Researcher: How does a binder cover a surface where exposed aromatic rings sit among acidic and basic side chains? That is the problem at this site on Fe2+ transport system protein A, from the Terrabacteria group.

The target is: MMSLAKGKLNMPYTVNSVNTDREDIREFLFTLGCYPGEKVTIISKLASNFIINVKDARYSIDEDLAQAIMV

The starting 93-residue minibinder is: MKEEHRKLIEELRKLVEEFAKKNGFEASFADFEDDGKQFFAIRLAKDGKSKLKIAILLTKERLNVVDKDGGKSEKVPLSKVAEEVKKAMEKLL

Structure prediction before any mutation:
Amino acid sequence: MMSLAKGKLNMPYTVNSVNTDREDIREFLFTLGCYPGEKVTIISKLASNFIINVKDARYSIDEDLAQAIMV
Amino acid sequence: MKEEHRKLIEELRKLVEEFAKKNGFEASFADFEDDGKQFFAIRLAKDGKSKLKIAILLTKERLNVVDKDGGKSEKVPLSKVAEEVKKAMEKLL
Repeated sequence: MMSLAKGKLNMPYTVNSVNTDREDIREFLFTLGCYPGEKVTIISKLASNFIINVKDARYSIDEDLAQAIMV
Repeated sequence: MKEEHRKLIEELRKLVEEFAKKNGFEASFADFEDDGKQFFAIRLAKDGKSKLKIAILLTKERLNVVDKDGGKSEKVPLSKVAEEVKKAMEKLL
């Protein structure tokens, strides 16, 4: 199990958990579809921002959010 | 799960499915528990692209909405959740 922030581009990963003490961040990631069993893919990494695809939509998230997604 | 939460989830499923059928969207749902908190998730998609994602944090009475304009989070009484979901869906039209 590793953080999505260390994932390869264009590789479909399956979310295992969201690891953060910040309730607002956890709830936001759940809203996007980043909950256990869902697929997430990194489309690009730009500076400290990650463009991810989850449940047929792309989102720009910062490194802290990407680090919270465990795959 | 509390009976009031179950009844609300049933109401929301029906509301969203009827909207989706009428307007040509694909509806999908998830419900799950995290750290003792009950979540109900709604996704509306069209042509293979998600147009609306909503998470209702039933235990915390919070509504998270993500659409083309970005995301927002509001404290919403359970009695008003269906109304807010309708507003979010109607924005897609």

Modeller: The binder lays its strands across a helical stretch of the target and the neighbouring loops. All structures and binding effects here are computed rather than measured, so they may be mistaken. Each mutant is made from, and compared with, the best design so far, the incumbent.

Researcher: Does p.Arg43Glu with p.Lys60Leu bring stronger binding than the start?

Modeller: No, predicted binding weakens greatly. Binder Arg43 forms a salt bridge with target Asp56 and hydrogen-bonds to the backbone of target Lys55, while binder Lys60 pairs with target Glu27. The mutant cannot be placed reliably. An acid beside Asp56 may be repelled, but neither substitution is isolated.

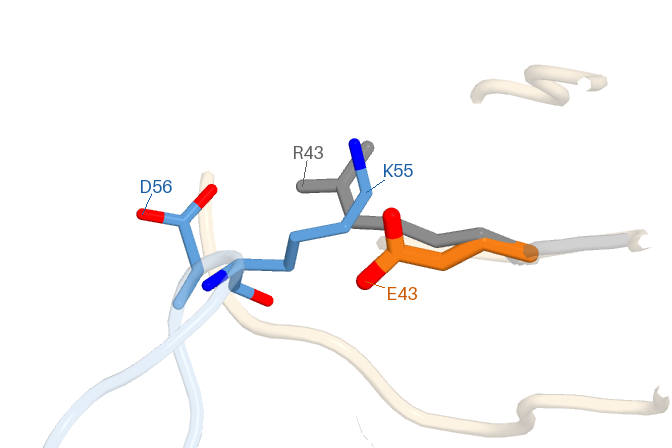
Substitution p.Arg43Glu is laid onto the earlier pose near target Lys55 and Asp56, with the old side chain gray, the new orange and target residues blue. Each close-up shows one of several predicted models, with close polar atoms joined by dashes; some don't hold up in repeat predictions, and the text doesn't count them.

Researcher: How would you classify the effect of p.Phe39Tyr on binding?

Modeller: Greatly increased, in the prediction, making this the incumbent. Either ring, on the second strand, rests against target Glu27 and Phe30. Binder Arg62 and Asn64 now engage Glu27 in place of Leu57 and Lys60, so the added hydroxyl may help by reorganizing its polar neighbours.

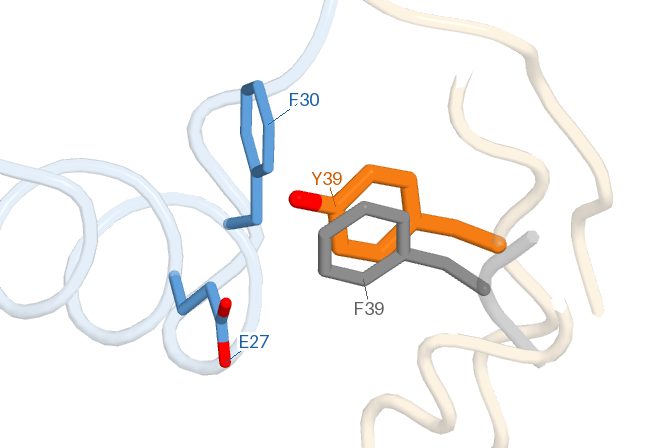
Substitution p.Phe39Tyr is shown with target Glu27 and Phe30.

Researcher: Is p.Asn64Ser expected to enhance or reduce affinity?

Modeller: It is expected to reduce it sharply. Binder Asn64, on the fourth strand, hydrogen-bonds to target Glu27 and lies against Thr31. Serine yields no dependable complex, perhaps because it is too short to do both.

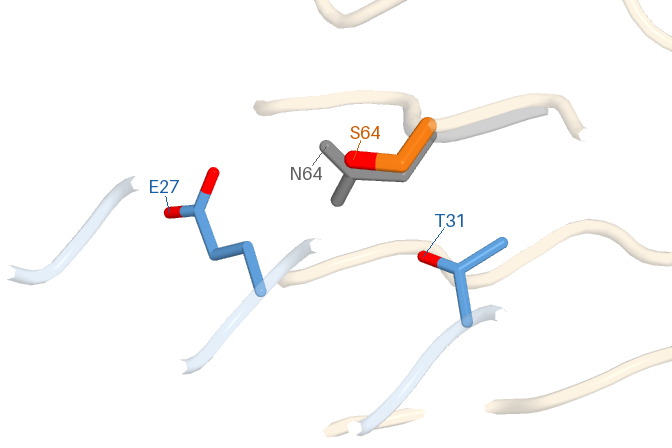
Substitution p.Asn64Ser is shown with target Glu27 and Thr31.

Researcher: Tell me what p.Ala30Gln does to affinity.

Modeller: It lowers predicted affinity greatly. Binder Ala30, on the first strand, sets its methyl group against target Tyr35. With glutamine the docking is uncertain, and a longer polar chain plausibly crowds that ring.

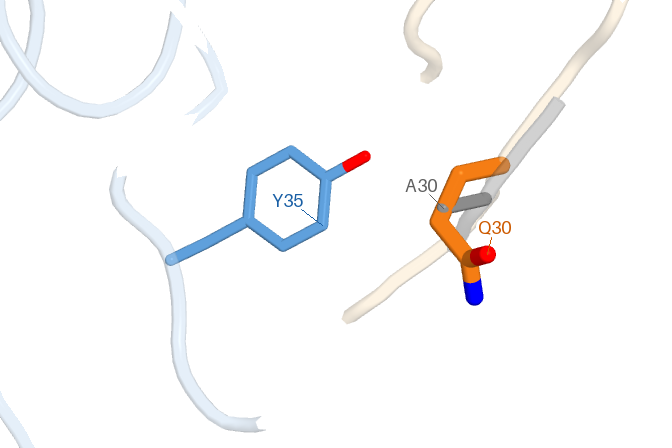
Substitution p.Ala30Gln is shown with target Tyr35.

Researcher: Do p.Tyr39Arg and p.Ala41Ser together strengthen binding?

Modeller: No, modelled binding is far weaker. Binder Tyr39 covers target Glu27 and Phe30, and binder Ala41 meets target Tyr35. No convincing arrangement emerges for the mutant. Both substitutions put more polar groups beside target rings, and either could be responsible.

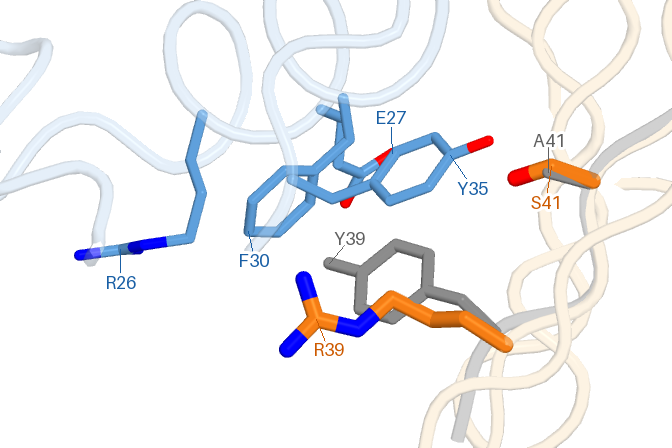
Substitutions p.Tyr39Arg and p.Ala41Ser are laid onto the earlier pose near target Arg26, Glu27, Phe30 and Tyr35.

Researcher: Classify p.Ser28Thr with p.Phe32Glu: is binding increased, decreased or unchanged?

Modeller: Heavily decreased, as computed. On the binder's first strand, Ser28 only grazes target Lys55, whereas Phe32 nestles against target Phe30 and Tyr35. The mutant has no trustworthy placement. A carboxylate on that aromatic patch seems the likelier cause, though the pair cannot be separated.

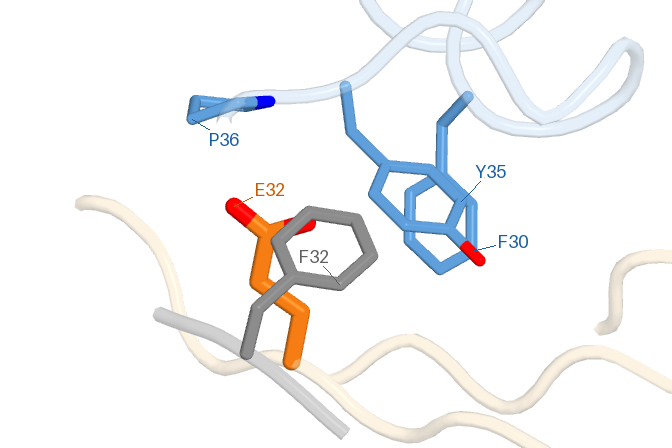
Substitution p.Phe32Glu is shown with target Phe30, Tyr35 and Pro36.

Researcher: Should p.Gly48Glu with p.Asn64Pro be affinity-enhancing or affinity-reducing?

Modeller: Expected to be strongly reducing. Binder Gly48, in a loop, hardly reaches target Asp56, and the mutant's contacts are unresolved. Proline removes the amide that bonds to target Glu27 and may distort the strand, though losing a flexible glycine could also matter.

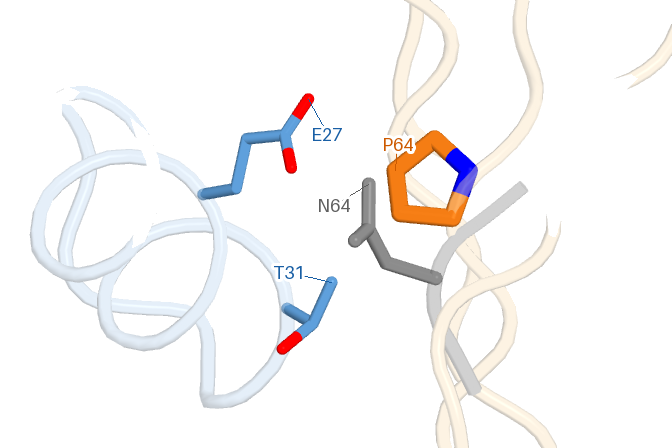
Substitution p.Asn64Pro is shown with target Glu27 and Thr31.

Researcher: What does p.Phe32Ile do to affinity?

Modeller: It lowers computed affinity greatly. Isoleucine still touches target Phe30 and Tyr35, while binder Asn64 loses its hydrogen bond to target Glu27. A branched chain may fit these rings less well than a flat one, but the contacts hardly explain so large a drop.

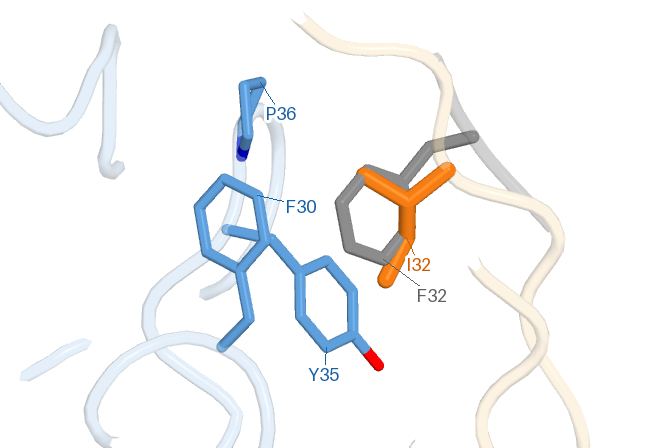
Substitution p.Phe32Ile is shown with target Phe30, Tyr35 and Pro36.

Researcher: Does p.Lys53Trp give stronger binding than the incumbent?

Modeller: No, binding is predicted to weaken severely. From the third strand, binder Lys53 hydrogen-bonds to the target backbone at Leu32, Val54 and Lys55, and to target Tyr59. Tryptophan gives no credible complex, presumably because a bulky ring cannot replace a compact ammonium group donating in several directions.

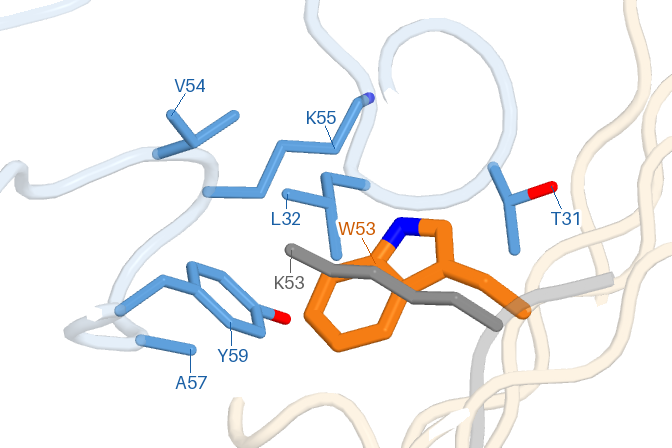
Substitution p.Lys53Trp is shown with target Thr31, Leu32, Val54, Lys55, Ala57 and Tyr59.

Researcher: How would you classify p.Leu57Arg?

Modeller: Predicted binding is decreased. Binder Leu57, on the third strand, just brushes target Glu27, whereas arginine forms salt bridges with target Glu23 and Glu27. Binder Lys37 also ends up near the like-charged target Arg26, but the contacts do not clearly explain the loss.

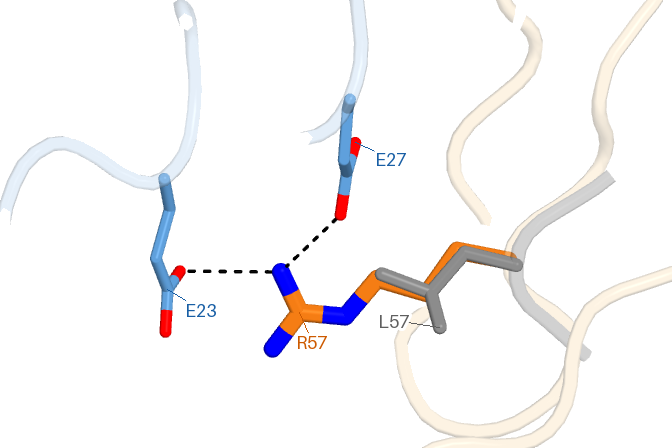
Substitution p.Leu57Arg is shown with target Glu23 and Glu27.

Researcher: Is p.Asp35Glu expected to enhance affinity or reduce it?

Modeller: It is expected to enhance it, and is carried forward. Binder Asp35, in a loop, has no lasting contact with the target. Glutamate forms a salt bridge with target Arg26, probably because the extra methylene brings the same charge within reach.

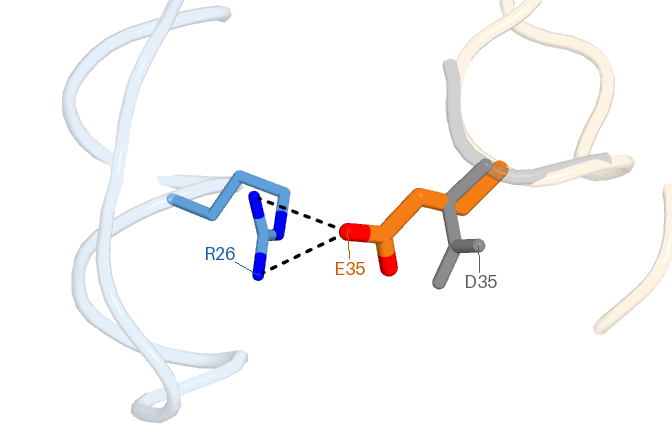
Substitution p.Asp35Glu is shown with target Arg26.

Researcher: Tell me how p.Gly71Tyr affects affinity.

Modeller: It raises predicted affinity and joins the incumbent. Binder Gly71, on the fifth strand, makes no consistent contact, while tyrosine lies against target Phe28 and Thr31. Binder Lys53 gives up its contact with Thr31, but the newly covered surface apparently outweighs that.

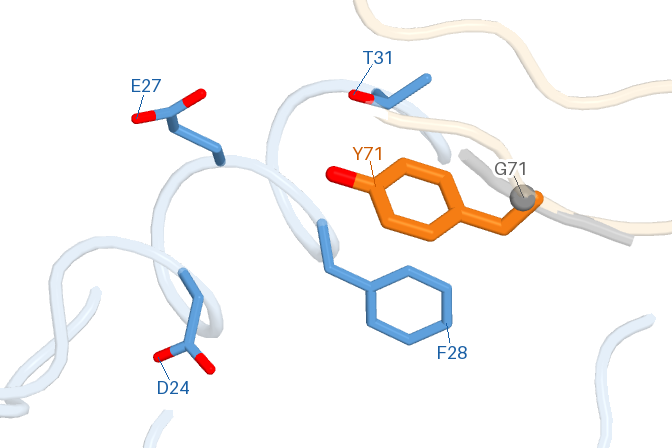
Substitution p.Gly71Tyr is shown with target Asp24, Glu27, Phe28 and Thr31.

Researcher: Does p.Asn64His bring stronger binding?

Modeller: No, modelled binding weakens. Histidine touches target Glu27 and Thr31 without asparagine's hydrogen bond, and binder Arg62 loses its salt bridge to Glu27. The ring seems to disturb the polar network around that acid.

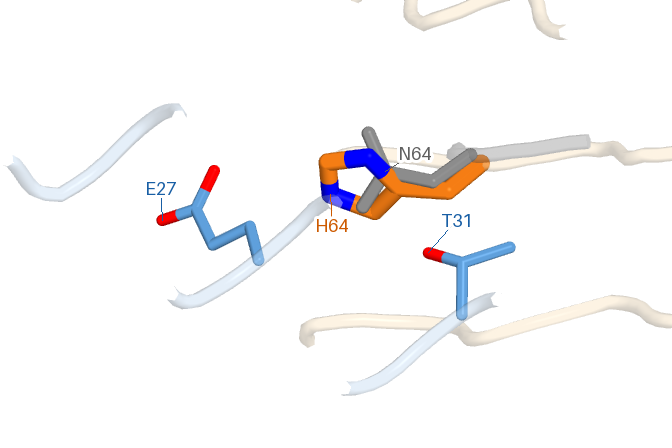
Substitution p.Asn64His is shown with target Glu27 and Thr31.

Researcher: Classify the effect of p.Arg43Ser with p.Leu57Asn.

Modeller: Computed binding is increased, and both are kept. Binder Ser43 only skims target Tyr35 and Lys55, giving up arginine's salt bridge to target Asp56 but removing a positive charge beside Lys55, which now hydrogen-bonds to binder Ser28. Binder Asn57 hydrogen-bonds to target Glu27, where leucine merely rested. Either substitution could supply the gain, which comes despite binder Glu35 losing its salt bridge to target Arg26.

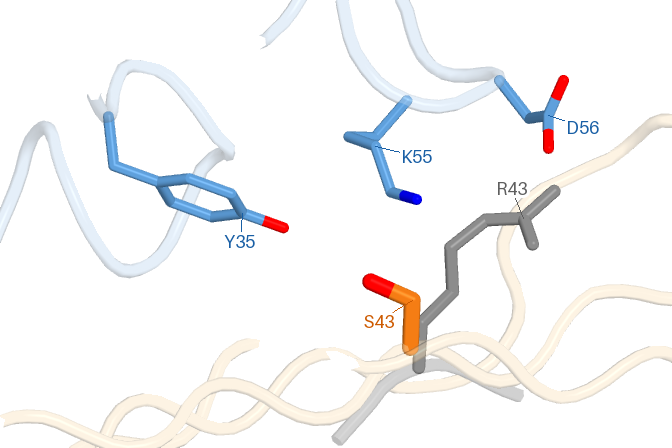
Substitution p.Arg43Ser is shown with target Tyr35, Lys55 and Asp56.

Researcher: Is p.Tyr39Gln with p.Lys49Ile expected to be enhancing or reducing?

Modeller: Expected to be neither, so the incumbent stays. Glutamine keeps contact with target Phe30 but lacks the hydrogen bond that binder Tyr39 by now makes to target Glu27, and binder Arg62 loses its salt bridges. Binder position 49 scarcely meets target Asp56 either way. The contacts leave unclear why these losses cost so little.

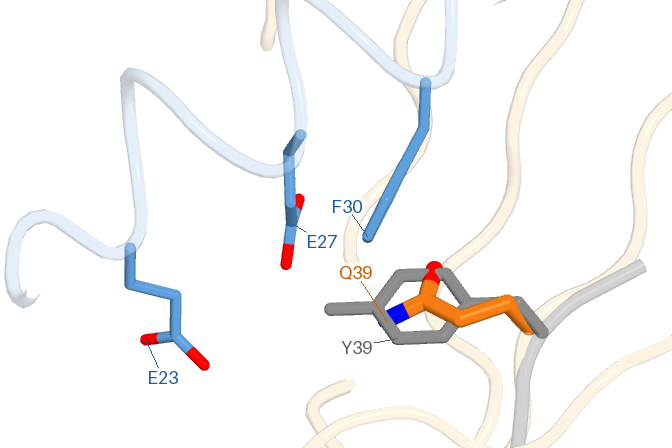
Substitution p.Tyr39Gln is shown with target Glu23, Glu27 and Phe30.

Researcher: What does p.Tyr71Arg do to affinity?

Modeller: It leaves predicted affinity about the same, and tyrosine stays. Arginine loses contact with target Thr31 but still lies along Phe28, suggesting that a long side chain can cover that ring about as well as an aromatic one.

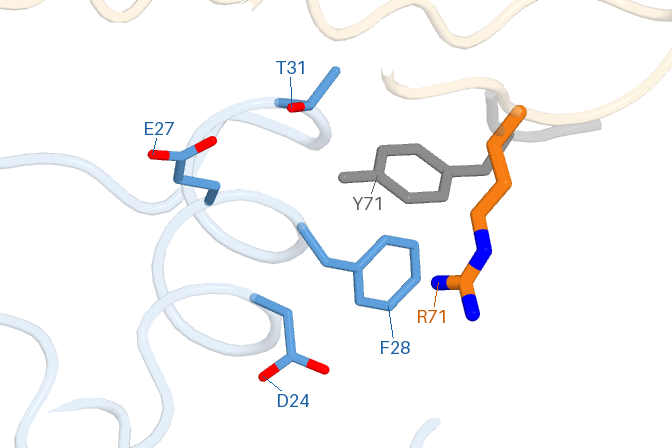
Substitution p.Tyr71Arg is shown with target Asp24, Glu27, Phe28 and Thr31.

Researcher: Do p.Lys53Tyr and p.Asn64His together strengthen binding?

Modeller: No, predicted binding is far weaker. The pair removes the ammonium group bonded to the target backbone and the amide bonded to target Glu27, and no reliable complex results. Histidine alone costs less in an earlier incumbent, so replacing binder Lys53 probably adds to the damage.

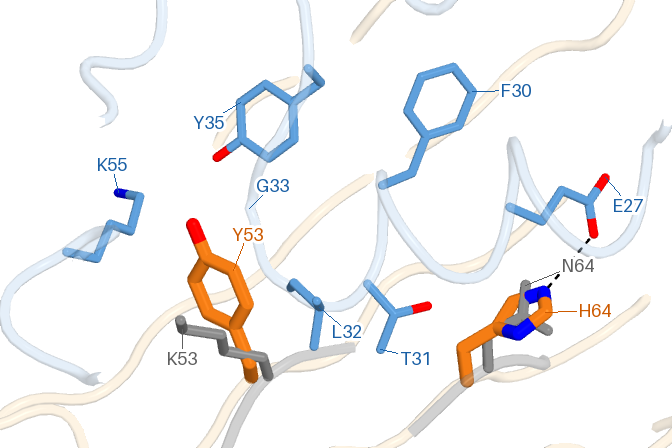
Substitutions p.Lys53Tyr and p.Asn64His are shown with target residues including Glu27, Thr31, Leu32 and Lys55.

Researcher: Which design is best overall?

Modeller: The one carrying p.Asp35Glu, p.Phe39Tyr, p.Arg43Ser, p.Leu57Asn and p.Gly71Tyr. It is predicted to bind far better than the start, with a confidently modelled interface.

Its sequence is: MKEEHRKLIEELRKLVEEFAKKNGFEASFADFEDEGKQYFAISLAKDGKSKLKIAINLTKERLNVVDKDGYKSEKVPLSKVAEEVKKAMEKLL

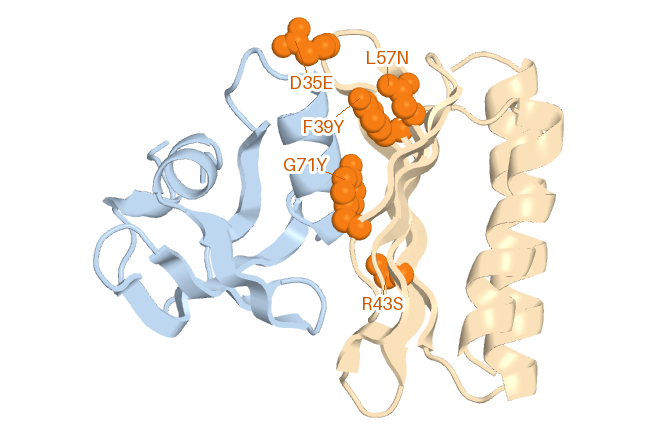
The whole final complex shows the target in pale blue and the binder in pale orange, with side chains that differ from the start as orange spheres.

Researcher: What does this target want from a binder?

Modeller: Against target Phe30 and Tyr35, the predictions favor phenylalanine at binder position 32, with small alanines at 30 and, less certainly, 41. They favor lysine at 53 to bond to the target backbone, and a large side chain at 71, tyrosine or arginine, over target Phe28.

Around target Glu27 they favor neutral hydrogen-bond donors, namely binder Tyr39, Asn57 and Asn64, supported by Arg62. Glutamine at 39 appears tolerable in the pairing tried. Binder acids at 34 and 35 face target Arg26, and serine at 43 is favored in combination with Asn57.

The predictions disfavor a ring at binder position 53, a long polar chain at 30, arginine at 57, and every replacement tried for Phe32 or Asn64. On paired evidence only, they also caution against glutamate at 43 and arginine at 39.